# Minibinder variants against a winged helix DNA-binding protein

The target was a winged helix DNA-binding protein from Actinomycetes.

Target sequence: MADRPTIGVLLFIAYRAIENEAFAALAAAGHTDITRAQGKLLQRVAEDGSRITELAESAQVTKQTAGYLVDQLVRAGYLERAPDPTDARARLVRLTDKAERLRPVADRAVAEVEARWAAHLGERRMAQLQDILVRLREITDPYLGADDY

Starting binder sequence: MSPFDIPEAFEVLTPEQRQAAYDALRSLVEEAKSYGLTDDKSQKTIEKGEKLLEKLKAVPDDNDDENLLIGIGLQLEEVFDSLLYVIATAFRR

In silico complex, binder last:
């Protein structure tokens, strides 16, 4: 048995710690009905709205799965459908005010986790960790250099 | 760039896909159970895995409710990820 977990396991644990805190903060703010899949889809909805096909591509799910998630989020009041002003035959999916209130709650939770990690590791080592991850992104992110989402 | 990219969703539209998902989930549940974990969060995660195994087993081969199957696929993704977390953290308990 190895004396320490692999880097993949360590990164997975760290990532899940951030996610768990973000969802705990959303629940404390009254948003107890958001799944991880729903939360990730919400992050992909453009400020001016998105077509379901665009959401499916950016979230890396089938169109049927994206449609299913959108239906759930519309029923829960986080998304709404609207006409696409550039194509009368198309529909956009847009964030509601309820969904817009999620972002600052989640952002604050993530910032608090990062502050706790910096306090634990020290500011220098936290900055080194971030720099290392940025450098690794050059070979791990298949979308590096693509247009912004 | 989003730091929370959505992982590949499970597709369980065919009986073959459902059997593959069942076998993988069963293996993961058995591994998580092998650590003898006693905390409530780990036990609830294992219980969710066991319930999802029963749900998969209950889907008839000729099922035509696509939304049911999409929902099961999303549940599989969530439970797999949670079980992997339980297993990953068990090395240090």
């Amino acid at each position: 048995m190895a004396d320490r977990p692999t880097i993949g396991v360590l990164l997975f644990i760290a990532y899940r710690a951030i996610e768990n805190e973000a969802f705990a903060a959303l629940a404390a703010a009254g948003h107890t009905d958001i799944t991880r899949a729903q939360g990730k889809l919400l992050q992909r909805v453009a400020e001016d709205g998105s077509r379901i096909t665009e959401l499916a591509e950016s979230a890396q799910v089938t169109k049927q799965t994206a449609g299913y998630l959108v239906d759930q989020l519309v029923r829960a009041g986080y998304l709404e459908r609207a006409p696409d002003p550039t194509d009368a035959r198309a529909r956009l999916v847009r964030l509601t005010d309820k969904a817009e209130r999620l972002r600052p709650v989640a952002d604050r939770a993530v910032a608090e986790v990062e502050a706790r990690w910096a306090a634990h590791l020290g500011e220098r080592r936290m900055a080194q960790l971030q720099d290392i991850l940025v450098r690794l992104r050059e070979i791990t992110d298949p979308y590096l250099g693509a247009d912004d989402y | 760039m989003s730091p929370f990219d959505i992982p590949e969703a499970f597709e369980v539209l065919t009986p073959e896909q459902r059997q593959a998902a069942y076998d993988a989930l069963r293996s993961l549940v058995e591994e998580a159970k092998s650590y003898g974990l006693t905390d409530d969060k780990s036990q609830k995660t294992i219980e969710k895995g066991e319930k999802l195994l029963e749900k998969l087993k209950a889907v008839p081969d000729d099922n035509d409710d696509e939304n049911l199957l999409i929902g099961i696929g999303l549940q599989l993704e969530e439970v797999f990820d949670s079980l992997l977390y339980v297993i990953a953290t068990a090395f240090r308990r």

All structures and binding effects described here were predicted rather than measured, and they may be mistaken.

1. The first candidate combined D81→S and F91→K in helix 3 of the binder, and the modelled interface improved. D81 had formed a salt bridge with target R36 and a backbone hydrogen bond to target R16. Serine gave up R36, kept the backbone bond and added a hydrogen bond to R16, while K91 lost the contact that F91 had made with target M1. The binder also shifted, so that its S82 hydrogen-bonded to R16 and its T89 left target I13. Small hydroxyl groups may suit the space around R16, but neither mutation was tested alone. Both were carried forward into the parent sequence.

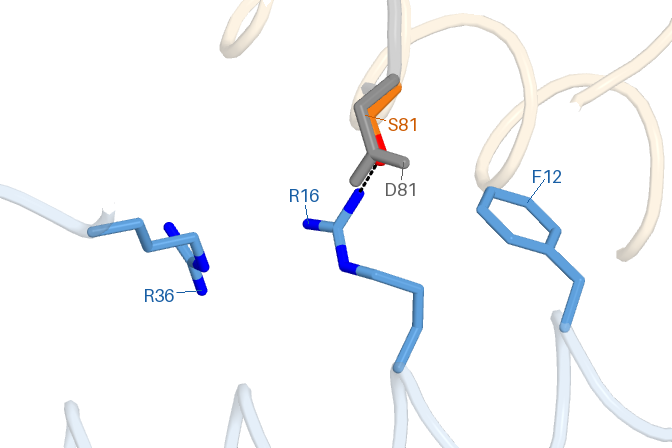
D81→S with target F12, R16 and R36, showing the old side chain in gray, the new one in orange and target residues in blue. Only one of the repeated predictions is pictured each time, with dashes for its possible hydrogen bonds; a bond that most other predictions lack is treated as absent in the text.

2. G71→M, also in helix 3, ranked lower than the parent sequence and was dropped. Glycine and methionine alike only grazed target Y68, so the long hydrophobic side chain added no real packing. Elsewhere, binder E66 came to rest against target Q64, and binder S81 lost its backbone hydrogen bond to target R16. The extra bulk may have altered how the helix sat on the target.

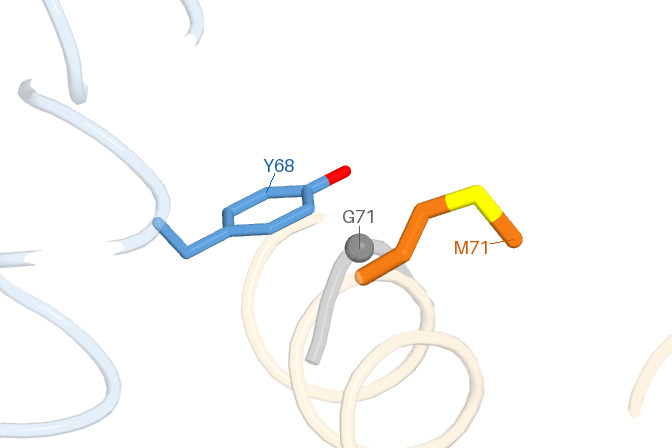
G71→M beside target Y68.

3. With F4→L, in the loop near the binder's N-terminus, the ranking was essentially unchanged. The phenylalanine ring had lain against target G8, whereas leucine found no lasting partner. A salt bridge appeared between binder E77 and target R36. Either the G8 contact mattered little or the new ion pair made up for it. The parent sequence kept F4.

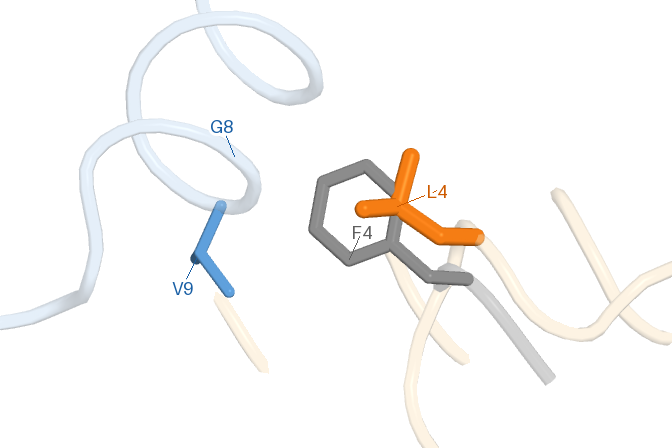
F4→L with target G8 and V9.

4. E78→A in helix 3 was computed to be highly unfavorable. The glutamate had packed against target R36 and paired with its positive charge, and with alanine in its place the binder could not be positioned reliably on the target. A methyl group offers neither the reach nor the charge of glutamate, and either loss could have been responsible. E78 was retained.

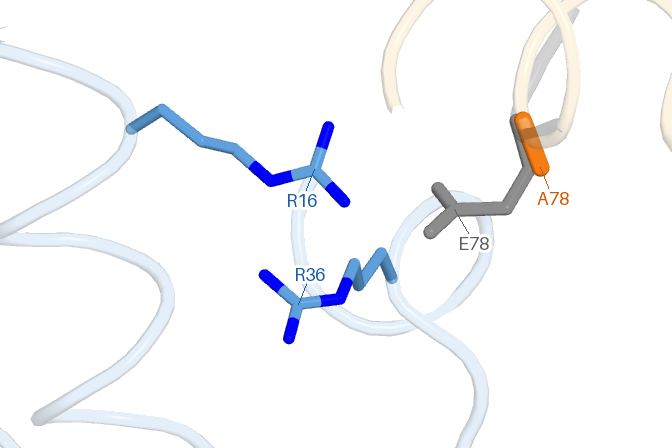
E78→A with target R16 and R36.

5. The candidate carrying S81→F ranked about level with the parent sequence. This helix 3 position lost its hydrogen bonding to target R16, including the backbone bond, and the new ring settled against target F12. Aromatic packing seems to have compensated for the polar contacts, which suggests that the position could use either neighboring target residue. Serine stayed in the parent sequence.

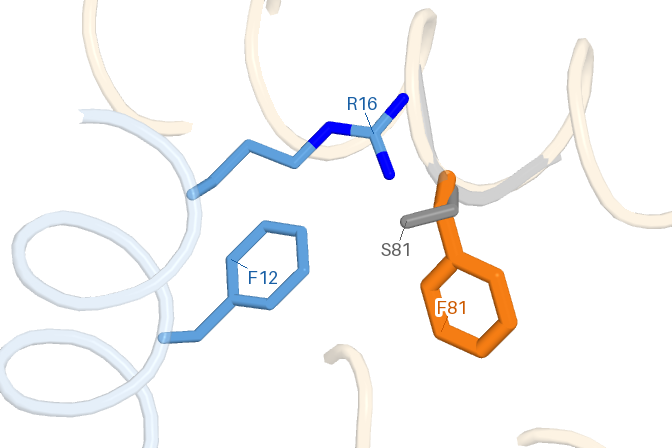
S81→F with target F12 and R16.

6. K41→Y, in helix 2, outperformed the parent sequence in silico. Lysine had made no persistent contact with the target, but tyrosine hydrogen-bonded to target R16 and packed against target N20. A rigid ring with a polar tip probably helped by bringing helix 2 into the interface. Meanwhile, the salt bridge to target R36 passed from binder E78 to binder E77, hinting that the value of E78 lay in more than its charge. Y41 was carried forward.

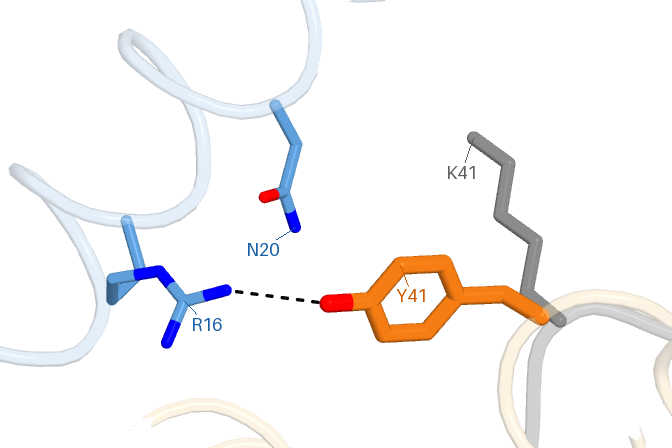
K41→Y with target R16 and N20.

7. When E8→H in the N-terminal loop was paired with S82→A in helix 3, the modelled interface deteriorated. Histidine did not replace the salt bridge from E8 to target K40. Alanine, lacking a hydroxyl, merely brushed target R16 where serine had hydrogen-bonded to it. Binder Y41 gained a hydrogen bond to target N20, but binder E77 lost its salt bridge to target R36 and binder S81 its backbone bond to R16. The thinner polar network was a plausible cause, though the cost could not be assigned to either mutation. Neither was kept.

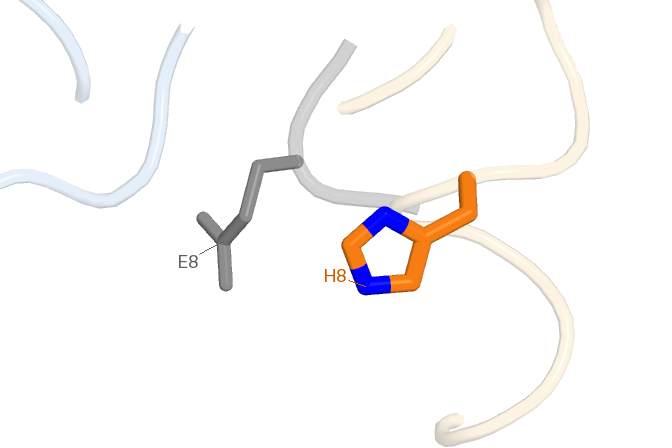
E8→H, with the old binder laid onto the new pose and no target residue near enough to be drawn.

8. N67→F in helix 3 ranked far lower than the parent sequence and was discarded. Both asparagine and phenylalanine packed against target Y68, so the contacts did not explain the drop. Placing a ring beside a target aromatic can look attractive, but here the predictions preferred the smaller, polar side chain.

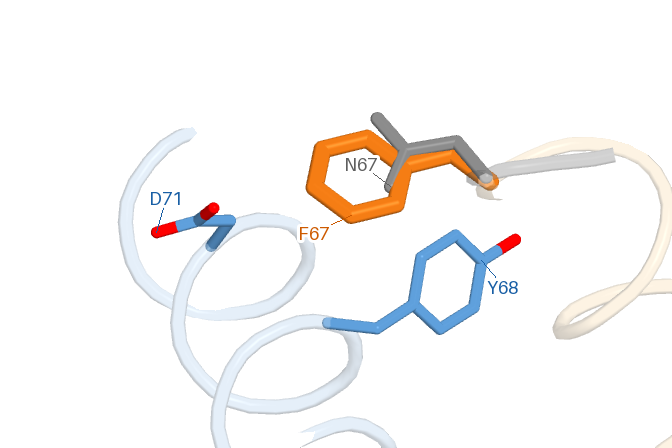
N67→F with target Y68 and D71.

9. Together, the helix 3 mutations S82→Y and T89→W underperformed in silico by a wide margin. In the parent sequence, S82 hydrogen-bonded to target R16 and T89 was again in contact with target I13. The candidate had no dependable binding geometry from which to read new contacts. Large aromatics in place of small residues may have crowded the face of the helix, although either one could have done most of the harm. Both were dropped.

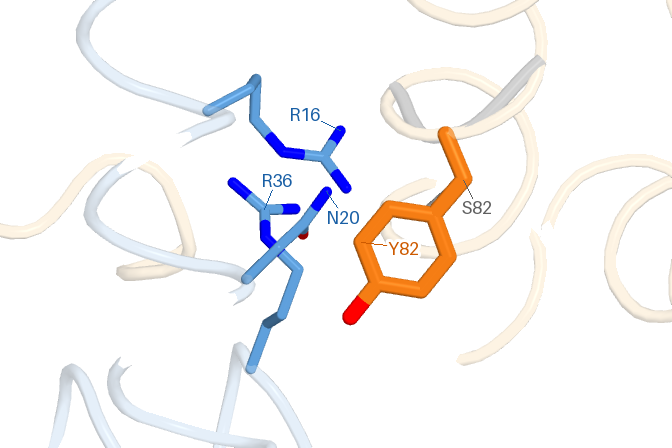
S82→Y with target R16, N20 and R36, the variant laid onto the earlier design's pose.

10. P3→Y and E8→Q, both in the N-terminal loop, were computed to be unfavorable as a pair. Proline had rested against target F12 and glutamate had formed a salt bridge with target K40, while neither replacement held a stable contact. Binder E77 also lost its salt bridges to target R36 and K40. Glutamine preserves the size of glutamate without the charge, and removing a proline can loosen a loop, so either change might have contributed. The parent sequence was left as it was.

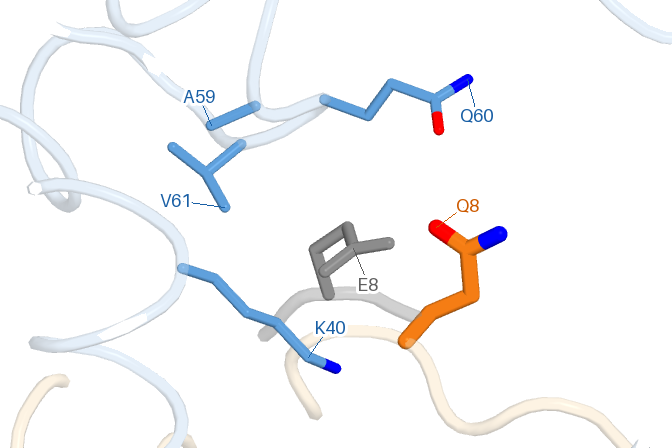
E8→Q with target K40, A59, Q60 and V61.

11. After I70→Y in helix 3, the modelled interface deteriorated sharply. Isoleucine had nestled among target Q64, T65 and Y68, whereas the tyrosine candidate could not be placed with any certainty. That patch probably suited a compact, branched hydrophobic residue and could not accommodate a longer ring ending in a hydroxyl. I70 remained.

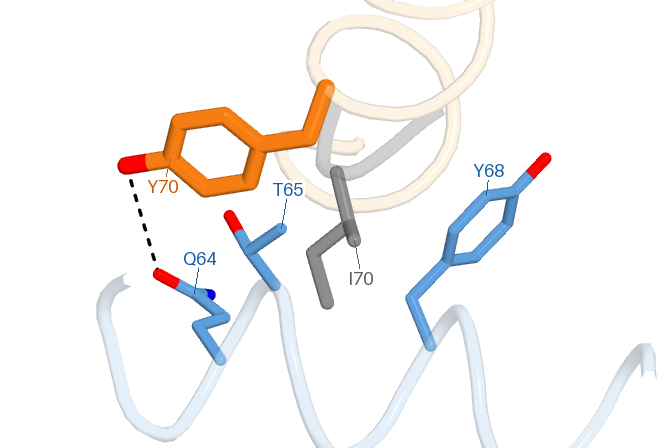
I70→Y with target Q64, T65 and Y68.

12. The Y85→Q candidate ranked much lower than the parent sequence. From helix 3, the tyrosine had spanned target F12, I13 and R16, and without it no convincing arrangement of the complex emerged. A broad ring can cover hydrophobic side chains and lie along an arginine at the same time, which a flexible, polar glutamine presumably could not do. The mutation was not kept.

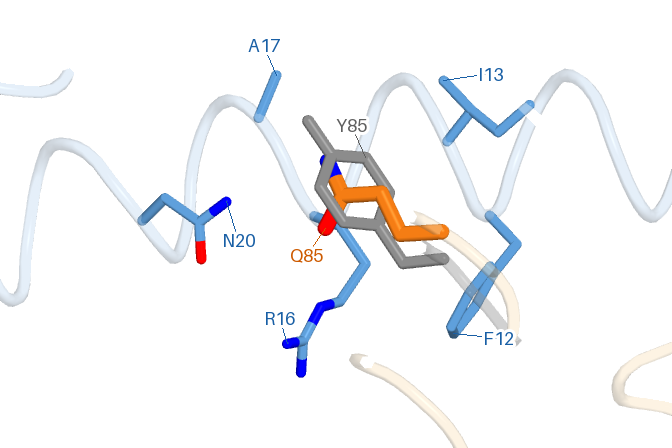
Y85→Q with target F12, I13, R16, A17 and N20.

13. A88→L, one turn farther along helix 3, was computed to be favorable. Alanine had reached only target I13, while leucine packed against target V9, F12 and I13. Binder P3 also gained contact with V9. The salt bridges from binder E8 and E77 to target K40 were lost, so fuller coverage of the hydrophobic patch apparently outweighed them. L88 became part of the parent sequence.

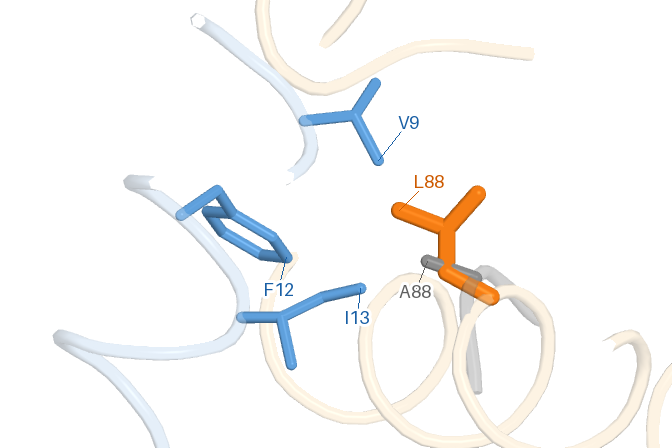
A88→L with target V9, F12 and I13.

14. E77→Y in helix 3 underperformed in silico and was set aside. At this stage the glutamate made only glancing contact with target R36, and tyrosine came just within reach of target K40. Such marginal contacts offered little explanation. The ring may simply have added bulk near these basic residues without finding a surface to cover.

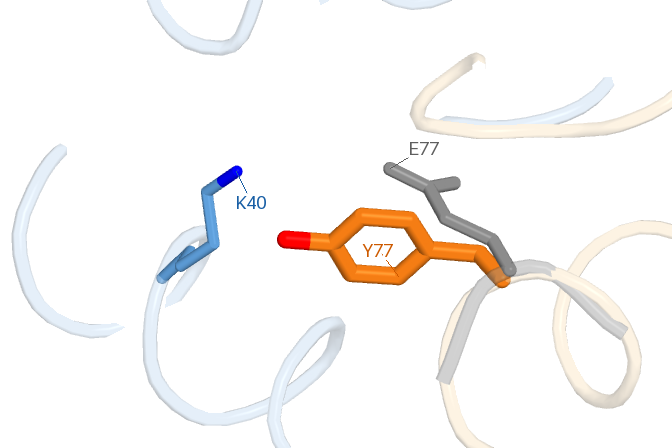
E77→Y beside target K40.

15. With R92→Y, near the C-terminal end of helix 3, the modelled interface improved. Arginine had not engaged the target in any consistent way, whereas tyrosine lay against target A2, D3 and P5 in the N-terminal loop and V9 in the adjoining helix. Proline and valine offer nonpolar surfaces that suit a flat ring, and the gain probably came from extending the packing around binder L88. Y92 was carried forward.

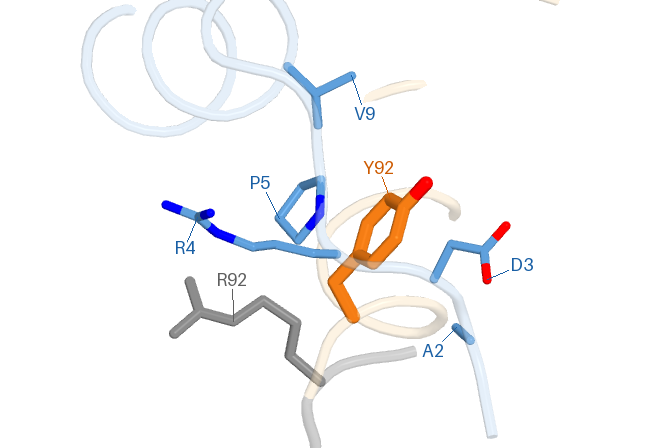
R92→Y with target A2, D3, R4, P5 and V9.

16. E77→A was computed to be roughly neutral. The helix 3 glutamate had only skimmed target R36 and K40, and alanine made no sustained contact. The charge therefore seemed dispensable in this parent sequence, and the earlier cost of tyrosine here more likely reflected the added ring than the missing acid. E77 was left in place.

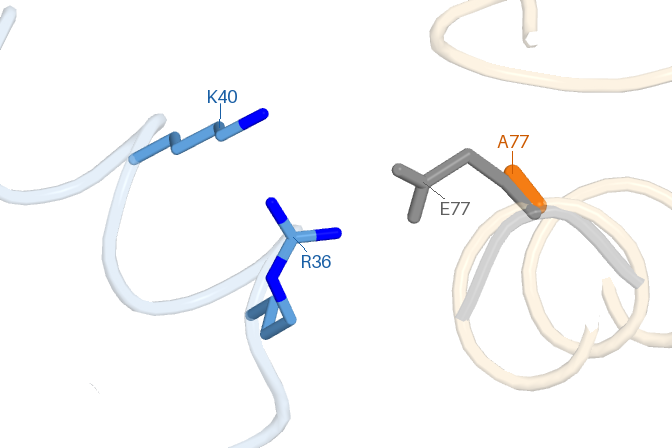
E77→A with target R36 and K40.

17. Y41→F in helix 2 performed on a par with the parent sequence in silico. Removing the hydroxyl eliminated the hydrogen bonds to target R16 and N20, but the ring still packed against N20. This suggested that tyrosine's advantage over lysine had come mainly from the ring. The parent sequence retained Y41.

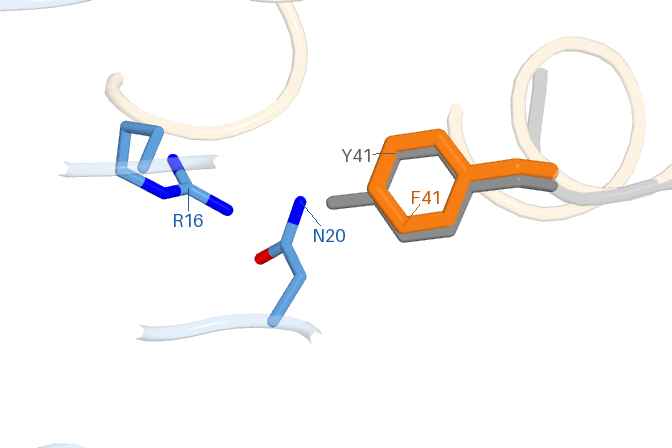
Y41→F with target R16 and N20.

The best design overall was candidate 15, which carried K41→Y, D81→S, A88→L, F91→K and R92→Y. It ranked far higher than the starting binder, and its interface was predicted with confidence.

Final binder sequence: MSPFDIPEAFEVLTPEQRQAAYDALRSLVEEAKSYGLTDDYSQKTIEKGEKLLEKLKAVPDDNDDENLLIGIGLQLEEVFSSLLYVILTAKYR

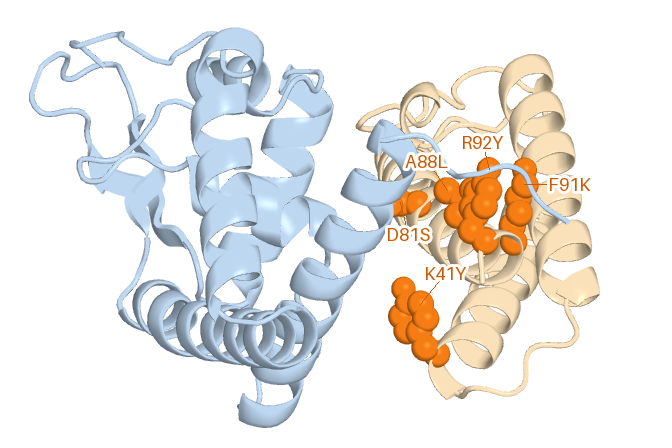
The whole final complex, with the target in pale blue, the binder in pale orange and side chains that differ from the start as orange spheres.

For this target, the predictions favored a binder whose helix 3 covered the hydrophobic patch formed by target V9, F12 and I13. That meant tyrosine at binder position 85, leucine rather than alanine at 88, and tyrosine at 92 to reach the target's N-terminal loop, with binder P3, L84 and T89 packing alongside. At the other end of the helix, binder N67, I70 and L74 met the surface formed by target Q64, T65, Y68 and L69. There, the small polar residue at 67 and the branched aliphatic one at 70 were strongly preferred to the aromatics tried.

Around target R16, N20 and R36, the predictions favored an aromatic ring at binder position 41, with or without a hydroxyl, and glutamate at 78 lying against R36. Binder position 81 accepted serine or phenylalanine. Serine at 82 hydrogen-bonded to R16 and appeared worth keeping, although it was changed only alongside other mutations, as were binder P3, E8 and T89.

The changes to avoid in the binder, by these predictions, were trimming E78 to alanine, replacing the ring of Y85 with glutamine, and placing bulky aromatics at 67, 70 or 77, or at 82 and 89 together. Larger side chains were favored where they found additional target surface to pack against, as at binder positions 41, 88 and 92.